Scientist: The target is a lipid/polyisoprenoid-binding YceI-like domain-containing protein from Alphaproteobacteria.

Target sequence: MNSFTRFSIAAAALLASPLAAHAAGAPRWTVDAAKSSLGFTGTQTGTKFHGTFKTFTADIAFSPDDLADSHIDVTVDLASASTGDSQRDTALPGKDWFDVSKSPQAVFTSNRITKTGANTYQAIGTLQLRGVTKPLTLPFTVTIAGDTAHATASADLLRTAFGVGQGPWQSGQWVALNVDVTIDLTATKMK

Starting minibinder: MELKFPKNLKSPTSGELPVKIDGEDFILKVLVQPSKDKDTLTILGAMLENKKGQKFKLYNLKSKGNTLPIDDVVKAVKNGDVEDISQ

This is the structural model for those sequences.
């Protein structure tokens, strides 16, 4: 009847120094901008439109085997938004939308990454957009083959929670409140 | 009749006007902004909404100065320059 060690022992096994000595840092990854996209889909007067952010960077440390040392931080150049419509693209950087003169970047910062399935994870963190910070959990799928990783993620955002779309744009009458974000990244392991 | 906007607009501005088209009551809803061309406003969106809450996007509308003539709205409907965008 020696079957039990189940709970008190876990607490007693905490070792401050040797655990740090056993951990290898999660590998770092460089995003291949030419093979990656950060897109969004909105609806204006009943018609869907698609845009991309042409310029973004990411600070990625990720291993499926070391999520505790993994992190994903993404910085988006909001002035790089392009939807293929000149009126929309002229308006998006302005005070009523992204307000890039005051808040030139959107920033996602992960606090914790957890596994949810075989190739599926979630990045639990925050999104700062237009000077407003909100919690955001970002589910993603990643496939790693050798030194190449391919990741996809999506989010459904309420743009008015960040103040995106001021004045007559606030009600959703002309532009829908929900915006779908789609992320498709290809990255190469550093070194 | 016509939907009028203030002269010298500085920002996107909404306007509404009750209209009757072929015996049916609508609210005309238009969003405009200042245009570089002094003879037009830039129309950012236009729609008709009936009492049932059905919404119809309007195409091919142009302002005349700071106004949108209702005859042009009626003409757009008759030309089929509309799309049902109700949920």
């Amino acid at each position: 009847m020696n079957s039990f060690t189940r709970f008190s022992i876990a607490a007693a096994a905490l070792l401050a120094s040797p655990l740090a000595a056993h951990a290898a840092g999660a590998p770092r990854w460089t995003v291949d901008a030419a093979k990656s996209s950060l897109g969004f889909t909105g609806t204006q007067t009943g018609t869907k439109f698609h845009g991309t952010f042409k310029t973004f960077t990411a600070d990625i440390a990720f291993s499926p085997d070391d999520l505790a040392d993994s992190h994903i931080d993404v910085t988006v150049d909001l002035a790089s938004a392009s939807t293929g419509d000149s009126q929309r693209d002229t308006a998006l950087p302005g005070k009523d939308w992204f307000d890039v003169s005051k808040s030139p970047q959107a920033v996602f910062t992960s606090n914790r990454i957890t596994k949810t399935g075989a190739n599926t994870y979630q990045a639990i963190g925050t999104l700062q957009l237009r000077g407003v910070t909100k919690p955001l959990t970002l589910p993603f799928t990643v496939t790693i083959a050798g030194d190449t990783a391919h990741a996809t993620a999506s989010a459904d955002l309420l743009r008015t929670a960040f103040g995106v779309g001021q004045g007559p744009w606030q009600s959703g009458q002309w532009v829908a409140l929900n915006v779908d974000v789609t992320i498709d990244l290809t990255a190469t392991k550093m070194k | 009749m016509e939907l009028k906007f203030p002269k010298n607009l500085k920002s996107p501005t909404s306007g509404e006007l009750p209209v009757k088209i072929d015996g049916e009551d609508f609210i005309l809803k238009v969003l405009v902004q200042p245009s570089k061309d002094k003879d037009t406003l830039t129309i950012l969106g236009a729609m008709l909404e009936n009492k049932k809450g059905q919404k119809f996007k309007l195409y091919n509308l142009k302002s005349k100065g700071n106004t949108l003539p209702i005859d042009d709205v009626v003409k757009a409907v008759k030309n089929g320059d509309v799309e049902d965008i109700s949920q």

Colleague: All structures and effects on binding here are computed estimates, untested by experiment.

Scientist: What happens to the binder with p.Leu31Phe + p.Leu44Met + p.Ala46Tyr?

Colleague: It is far less likely to bind, by the model, and no reliable complex emerges. In the starting design, our reference, Leu31 on strand 3 rests against target Pro168, Trp169 and Trp174. On strand 4, Leu44 meets Trp169, while Ala46 grazes Thr45 and Trp174. The added rings may crowd this hydrophobic patch.

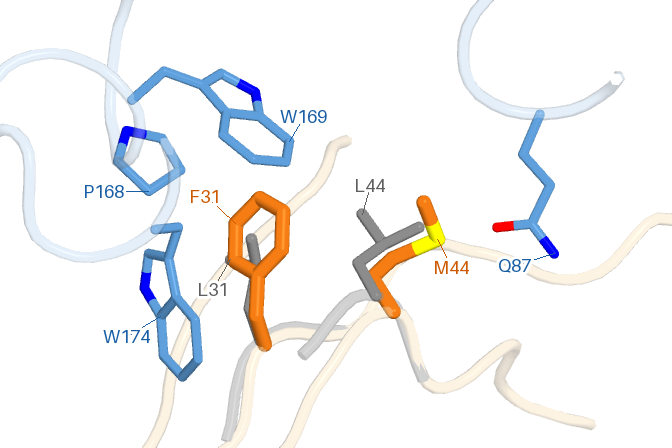
The binder's p.Leu31Phe + p.Leu44Met, overlaid on the reference pose near target Pro168, Trp169 and Trp174, with old side chains gray, new ones orange and target residues blue. Each close-up shows one of several predicted models, with close polar atoms joined by dashes; the description keeps to bonds found in a majority of the models.

Scientist: How about p.Lys29Trp + p.Val30Leu + p.Leu31Trp, all on strand 3?

Colleague: These are predicted to weaken binding greatly, leaving the pose uncertain. In the reference, Lys29 and Leu31 both lie against target Trp174, and Val30 skims it. Aromatic rings can stack, but these tryptophans may lack the room.

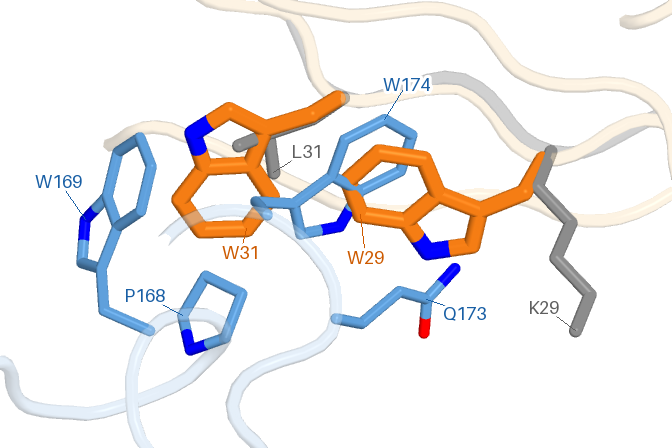
The edits p.Lys29Trp + p.Leu31Trp, overlaid on the reference pose beside target Pro168, Trp169 and Trp174.

Scientist: And p.Ser14Lys + p.Leu44Tyr + p.Gly45Ala?

Colleague: That design comes out far behind in the prediction, without a dependable pose. Binder Ser14 originally brushes target Pro168 and Trp174, and Gly45 brushes Thr45 and Trp174. Even a methyl group might obstruct that close approach, though tyrosine beside target Trp169 or the added charge could also be responsible.

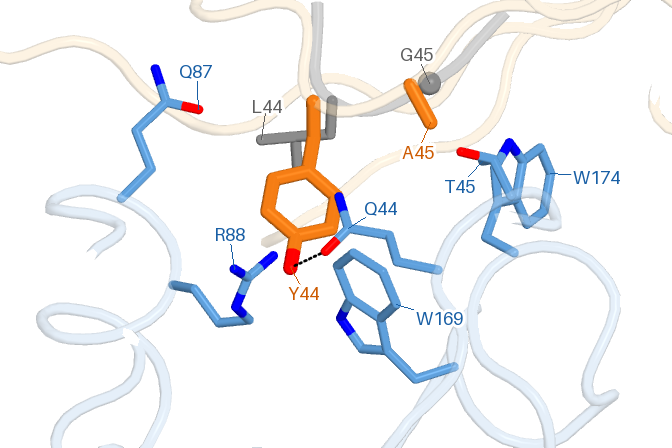
The edits p.Leu44Tyr + p.Gly45Ala near target Thr45, Trp169 and Trp174.

Scientist: What does p.Ser14Glu + p.Lys20Thr + p.Ile27Thr do?

Colleague: It is expected to enhance affinity, and becomes the reference. Where serine on strand 2 makes only glancing contact, Glu14 lies against target Pro168 and hydrogen-bonds to Trp174. Its longer chain plausibly supplies both a packing surface and an acceptor within reach. Positions 20 and 27 have no lasting target contact before or after, but could contribute through the fold.

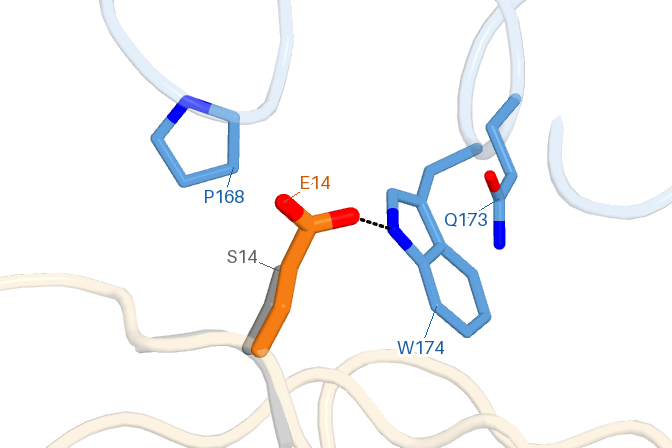
The edit p.Ser14Glu beside target Pro168 and Trp174.

Scientist: From there, what about p.Leu31Trp + p.Ala46Ser + p.Glu83Lys?

Colleague: Predicted binding weakens sharply, and the model cannot settle on a complex. Binder Ala46 and Glu83 have only marginal contacts in the reference, the latter with target Thr47. I suspect Trp31, since this is again a bulky ring replacing a well-seated leucine, but the added hydroxyl and charge reversal may matter.

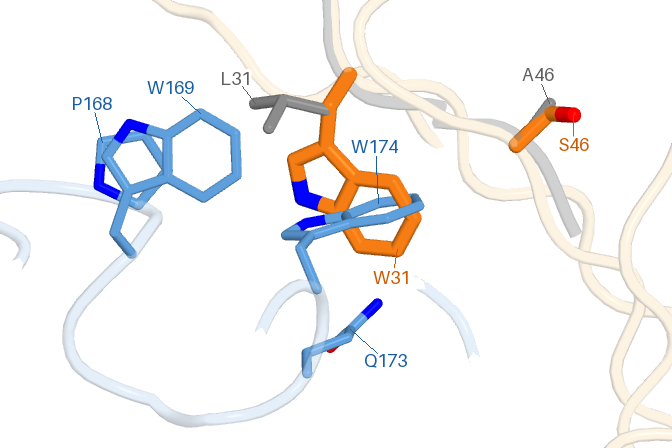
The edits p.Leu31Trp + p.Ala46Ser, overlaid on the reference pose near target Pro168, Trp169 and Trp174.

Scientist: How does p.Lys29Thr + p.Gly45Tyr + p.Ile85Gln fare?

Colleague: The model makes it much less likely to bind and offers no trustworthy pose. Threonine has less reach than Lys29 toward target Trp174, and tyrosine needs space that Gly45 does not. Glutamine also puts a polar group where Ile85, in a binder loop, covers target Thr45 and Gly46.

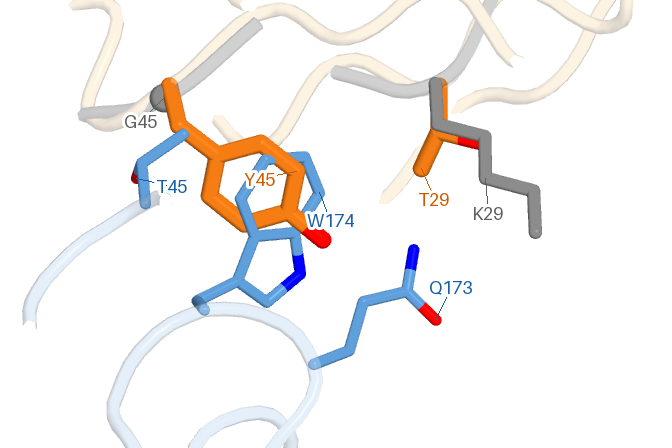
The edits p.Lys29Thr + p.Gly45Tyr, overlaid on the reference pose near target Thr45 and Trp174.

Scientist: What about p.Glu14Trp + p.Met47Gln + p.Lys57Thr?

Colleague: A large drop in affinity is expected, with no convincing placement on the target. Tryptophan removes the acceptor Glu14 offers target Trp174, and glutamine makes binder Met47's contact with that ring more polar. Lys57, on strand 5, lies along target Thr45 and hydrogen-bonds to Thr47, a span threonine probably cannot cover.

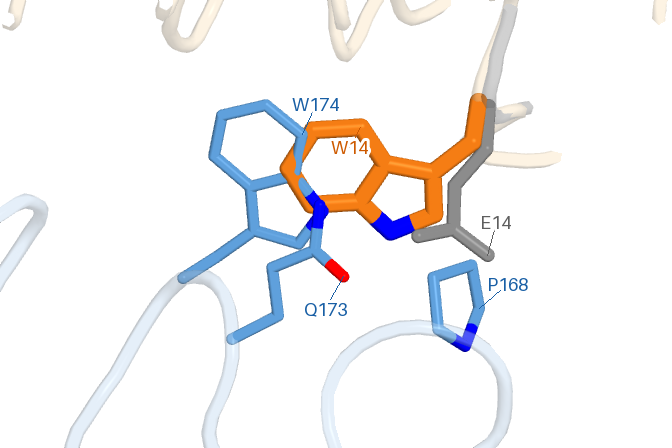
The edit p.Glu14Trp, overlaid on the reference pose beside target Pro168 and Trp174.

Scientist: And p.Met47Leu + p.Lys57Ser + p.Ile85Asn?

Colleague: This falls far behind in the prediction. Leu47 keeps the contact with target Trp174 and adds Gln173. Ser57 and Asn85 each hydrogen-bond to the backbone of target Thr45, and Asn85 still meets Gly46. However, both give up packing against Thr45, and the bond to Thr47 disappears. Short polar side chains seem a poor substitute for that coverage.

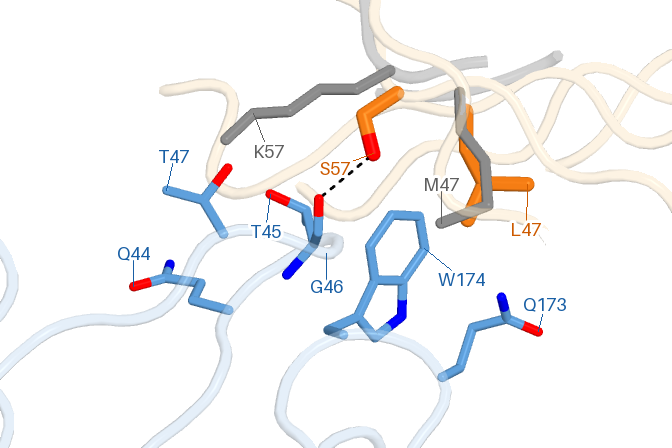
The edits p.Met47Leu + p.Lys57Ser near target Thr45, Thr47, Gln173 and Trp174.

Scientist: What comes of p.Glu14Thr + p.Leu44Phe + p.Tyr59Pro?

Colleague: They are predicted to weaken binding substantially. Thr14 hydrogen-bonds to and rests on target Trp174 but loses Pro168. Phe44 still meets Trp169, and binder Pro12 gains contact with Pro168 and Trp169. Pro59 loses tyrosine's faint touch on target Thr47. These contacts hardly explain so large a decline; proline might distort its loop.

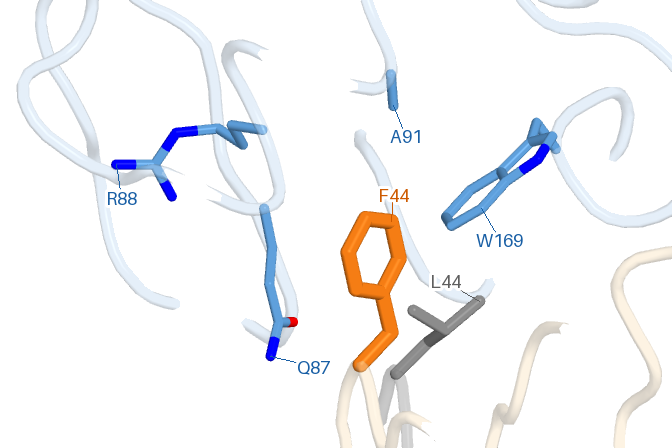
The edit p.Leu44Phe near target Gln87, Arg88 and Trp169.

Scientist: What about p.Leu31Met + p.Gly45Glu + p.Lys57Asp?

Colleague: By the model, binding becomes far less likely, and the pose is unresolved. Methionine preserves Leu31's hydrophobic character, but glutamate adds bulk and charge near target Thr45 and Trp174. Aspartate lacks both Lys57's length and its hydrogen-bond donor, so I suspect the acidic edits more.

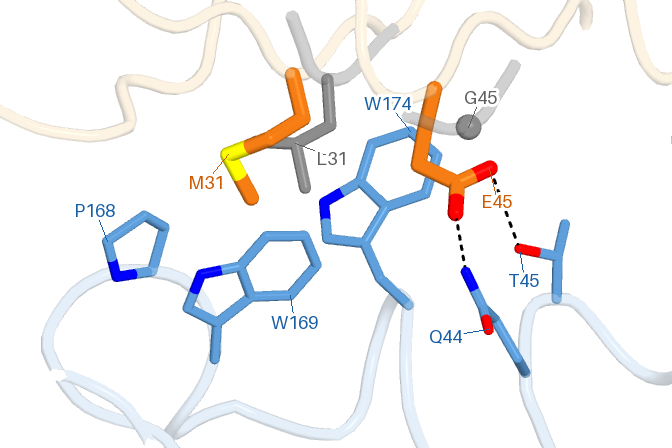
The edits p.Leu31Met + p.Gly45Glu near target Thr45, Pro168, Trp169 and Trp174.

Scientist: How does p.Asn66Tyr + p.Val82Ile + p.Ser86Thr compare?

Colleague: It comes out ahead in the prediction and is carried forward as the reference. Neither the old nor the new residues hold any sustained target contact, so their contacts do not explain the gain. Position 82 is on strand 7 and the others are in loops, where the edits might help support the binder's shape.

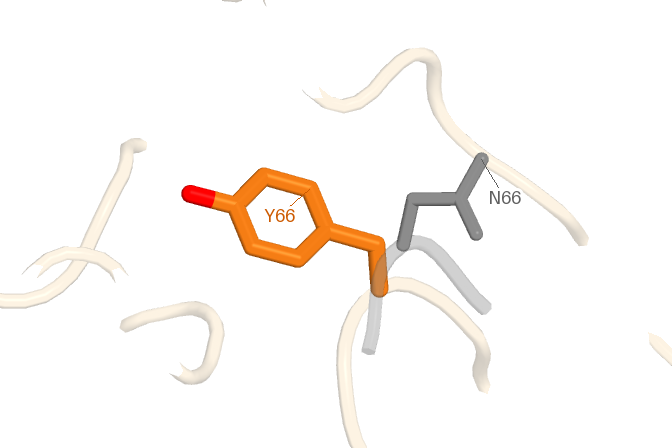
The edit p.Asn66Tyr, with no target residue close enough to be drawn.

Scientist: And p.Pro12Gly + p.Val30Ile + p.Lys36Glu on top of that?

Colleague: These are expected to reduce affinity considerably. In this reference, Pro12 sits in a loop against target Trp169, whereas Gly12 merely grazes Pro168. Ile30 skims Trp174 just as valine does, and position 36 stays out of steady contact. Proline's ring suits an aromatic face and stiffens a loop, so losing it is a plausible cause.

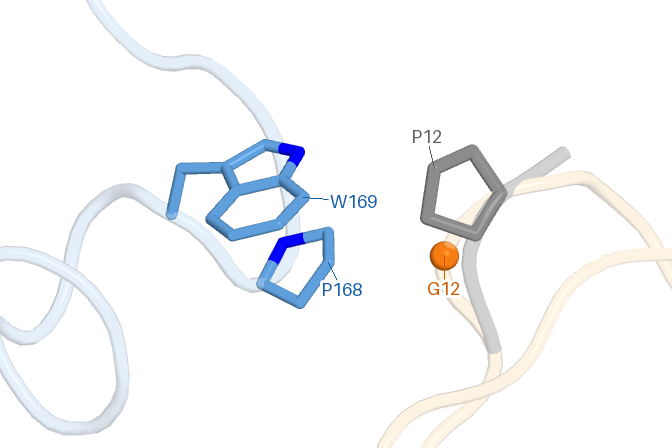
The edit p.Pro12Gly beside target Pro168 and Trp169.

Scientist: What happens with p.Glu14Gln + p.Lys55Arg + p.Ile85Met?

Colleague: The design is less likely to bind, by the model. Gln14 hydrogen-bonds to target Gln173 and Trp174 and leans on the latter, but leaves Pro168. Arg55 newly brushes Gln173, and binder Lys29 gains a hydrogen bond to it. Met85 keeps target Thr45 but loses Gly46. The extra bonds apparently do not repay the lost packing.

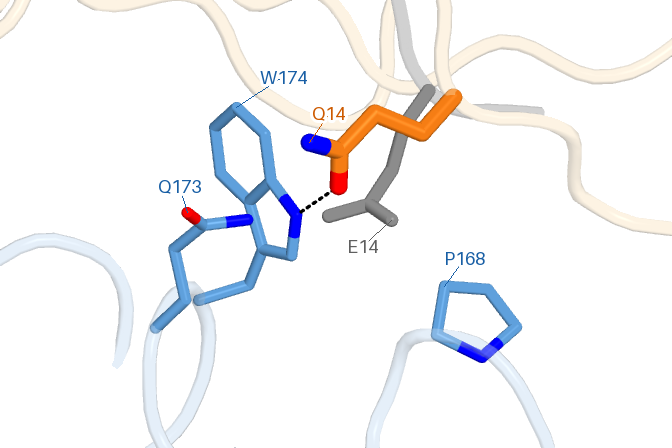
The edit p.Glu14Gln near target Pro168, Gln173 and Trp174.

Scientist: How about p.Pro12Ile + p.Leu31Trp + p.Lys57Gln?

Colleague: The prediction puts it far behind, with no credible complex. Binder Pro12 and Leu31 both meet target Trp169 in the reference, and both are replaced by larger residues. Glutamine may also be too short to copy Lys57, which here bonds to target Thr47 and the Thr45 backbone.

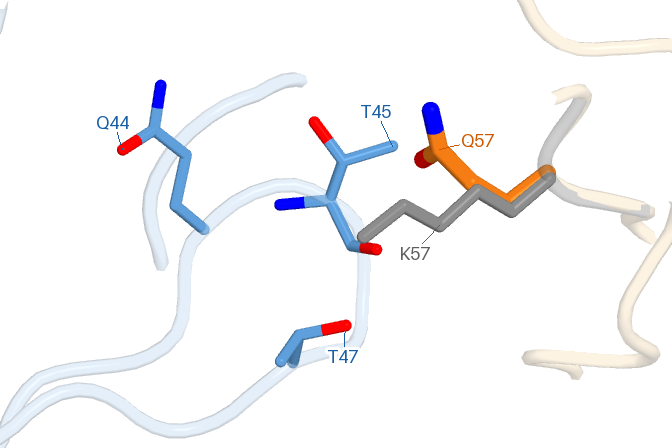
The edit p.Lys57Gln, overlaid on the reference pose beside target Thr45 and Thr47.

Scientist: And p.Lys29Tyr + p.Val30Leu + p.Ile85Met?

Colleague: The combination is predicted to weaken binding. Tyr29 retains the packing against target Trp174, and Leu30 the light touch. Met85 again loses target Gly46, and binder Lys57 drops its bond to the Thr45 backbone. Branched isoleucine may fit this loop better than flexible methionine.

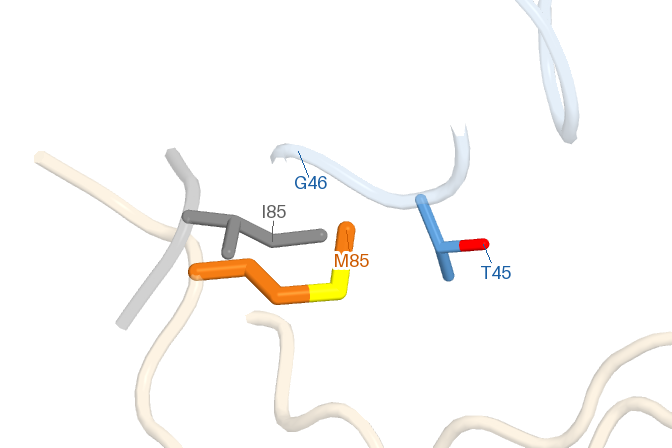
The edit p.Ile85Met beside target Thr45 and Gly46.

Scientist: What does p.Leu31Met + p.Leu44Met + p.Lys55Glu give?

Colleague: Expected affinity falls steeply. Both methionines preserve the leucines' contacts, and Met44 adds a backbone hydrogen bond to target Gln44. Glu55 grazes target Gln173, and binder Thr42 reaches Gln87, while Lys57 loses its bond to the Thr45 backbone. The contacts leave the size of the drop unexplained, though added flexibility or the charge reversal could contribute.

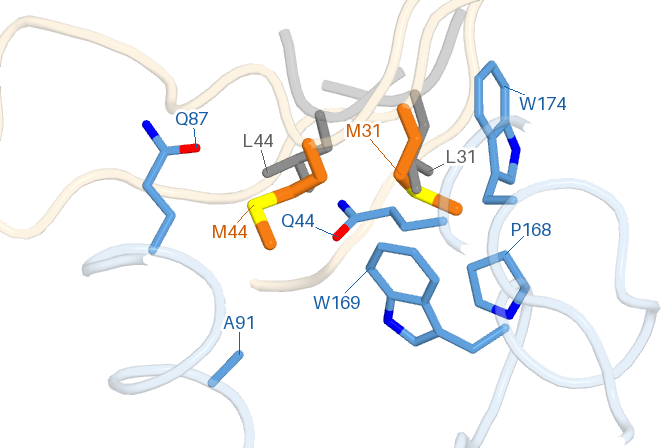
The edits p.Leu31Met + p.Leu44Met near target Gln44, Pro168, Trp169 and Trp174.

Scientist: What about p.Glu14Asp + p.Lys57His + p.Ile85Gln?

Colleague: It is much less likely to bind, according to the model. Asp14 keeps the bond to target Trp174 but loses Pro168, consistent with its shorter chain. His57 rests on target Thr45 without lysine's hydrogen bonds, and Gln85 keeps Gly46 but loses Thr45. Each replacement preserves only part of the original's role.

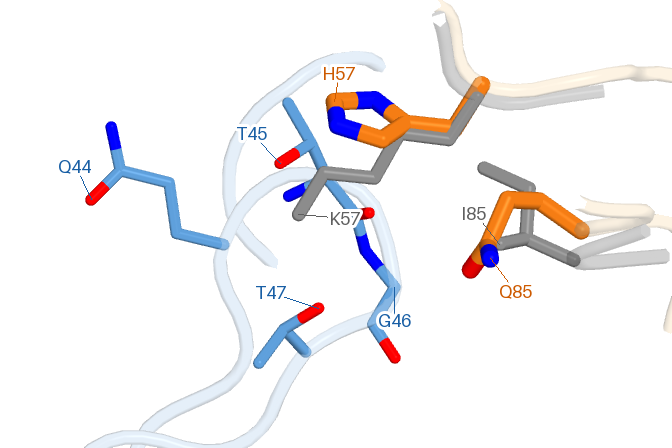
The edits p.Lys57His + p.Ile85Gln near target Thr45, Gly46 and Thr47.

Scientist: Which design is best overall?

Colleague: The one combining p.Ser14Glu + p.Lys20Thr + p.Ile27Thr with p.Asn66Tyr + p.Val82Ile + p.Ser86Thr. It comes out far ahead of the start in the prediction, with a confidently modeled interface.

Its sequence: MELKFPKNLKSPTEGELPVTIDGEDFTLKVLVQPSKDKDTLTILGAMLENKKGQKFKLYNLKSKGYTLPIDDVVKAVKNGDIEDITQ

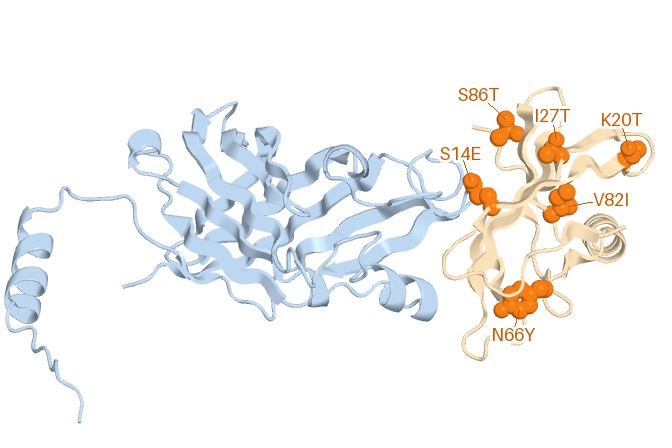
The whole final complex, with the target pale blue, the binder pale orange and side chains that differ from the start as orange spheres.

Scientist: So what does this target want from a binder?

Colleague: The predictions favor close, mostly nonaromatic packing around the target loop residues Pro168, Trp169 and Trp174. Binder Leu31 spans that patch, Pro12 and Leu44 meet Trp169, and Met47 and the long chain of Lys29 meet Trp174. Position 14 does best as glutamate, which reaches Pro168 while hydrogen-bonding to Trp174. At target Thr45, Gly46 and Thr47, the predictions favor a long hydrogen-bond donor, Lys57, together with a branched hydrophobe, Ile85.

They argue against aromatic rings at binder positions 31 and 44, any side chain at 45, shorter residues at 57, and trading packing for extra hydrogen bonds. Positions away from the interface are also worth varying. Because the edits always come in groups, each preference for a single position remains an inference.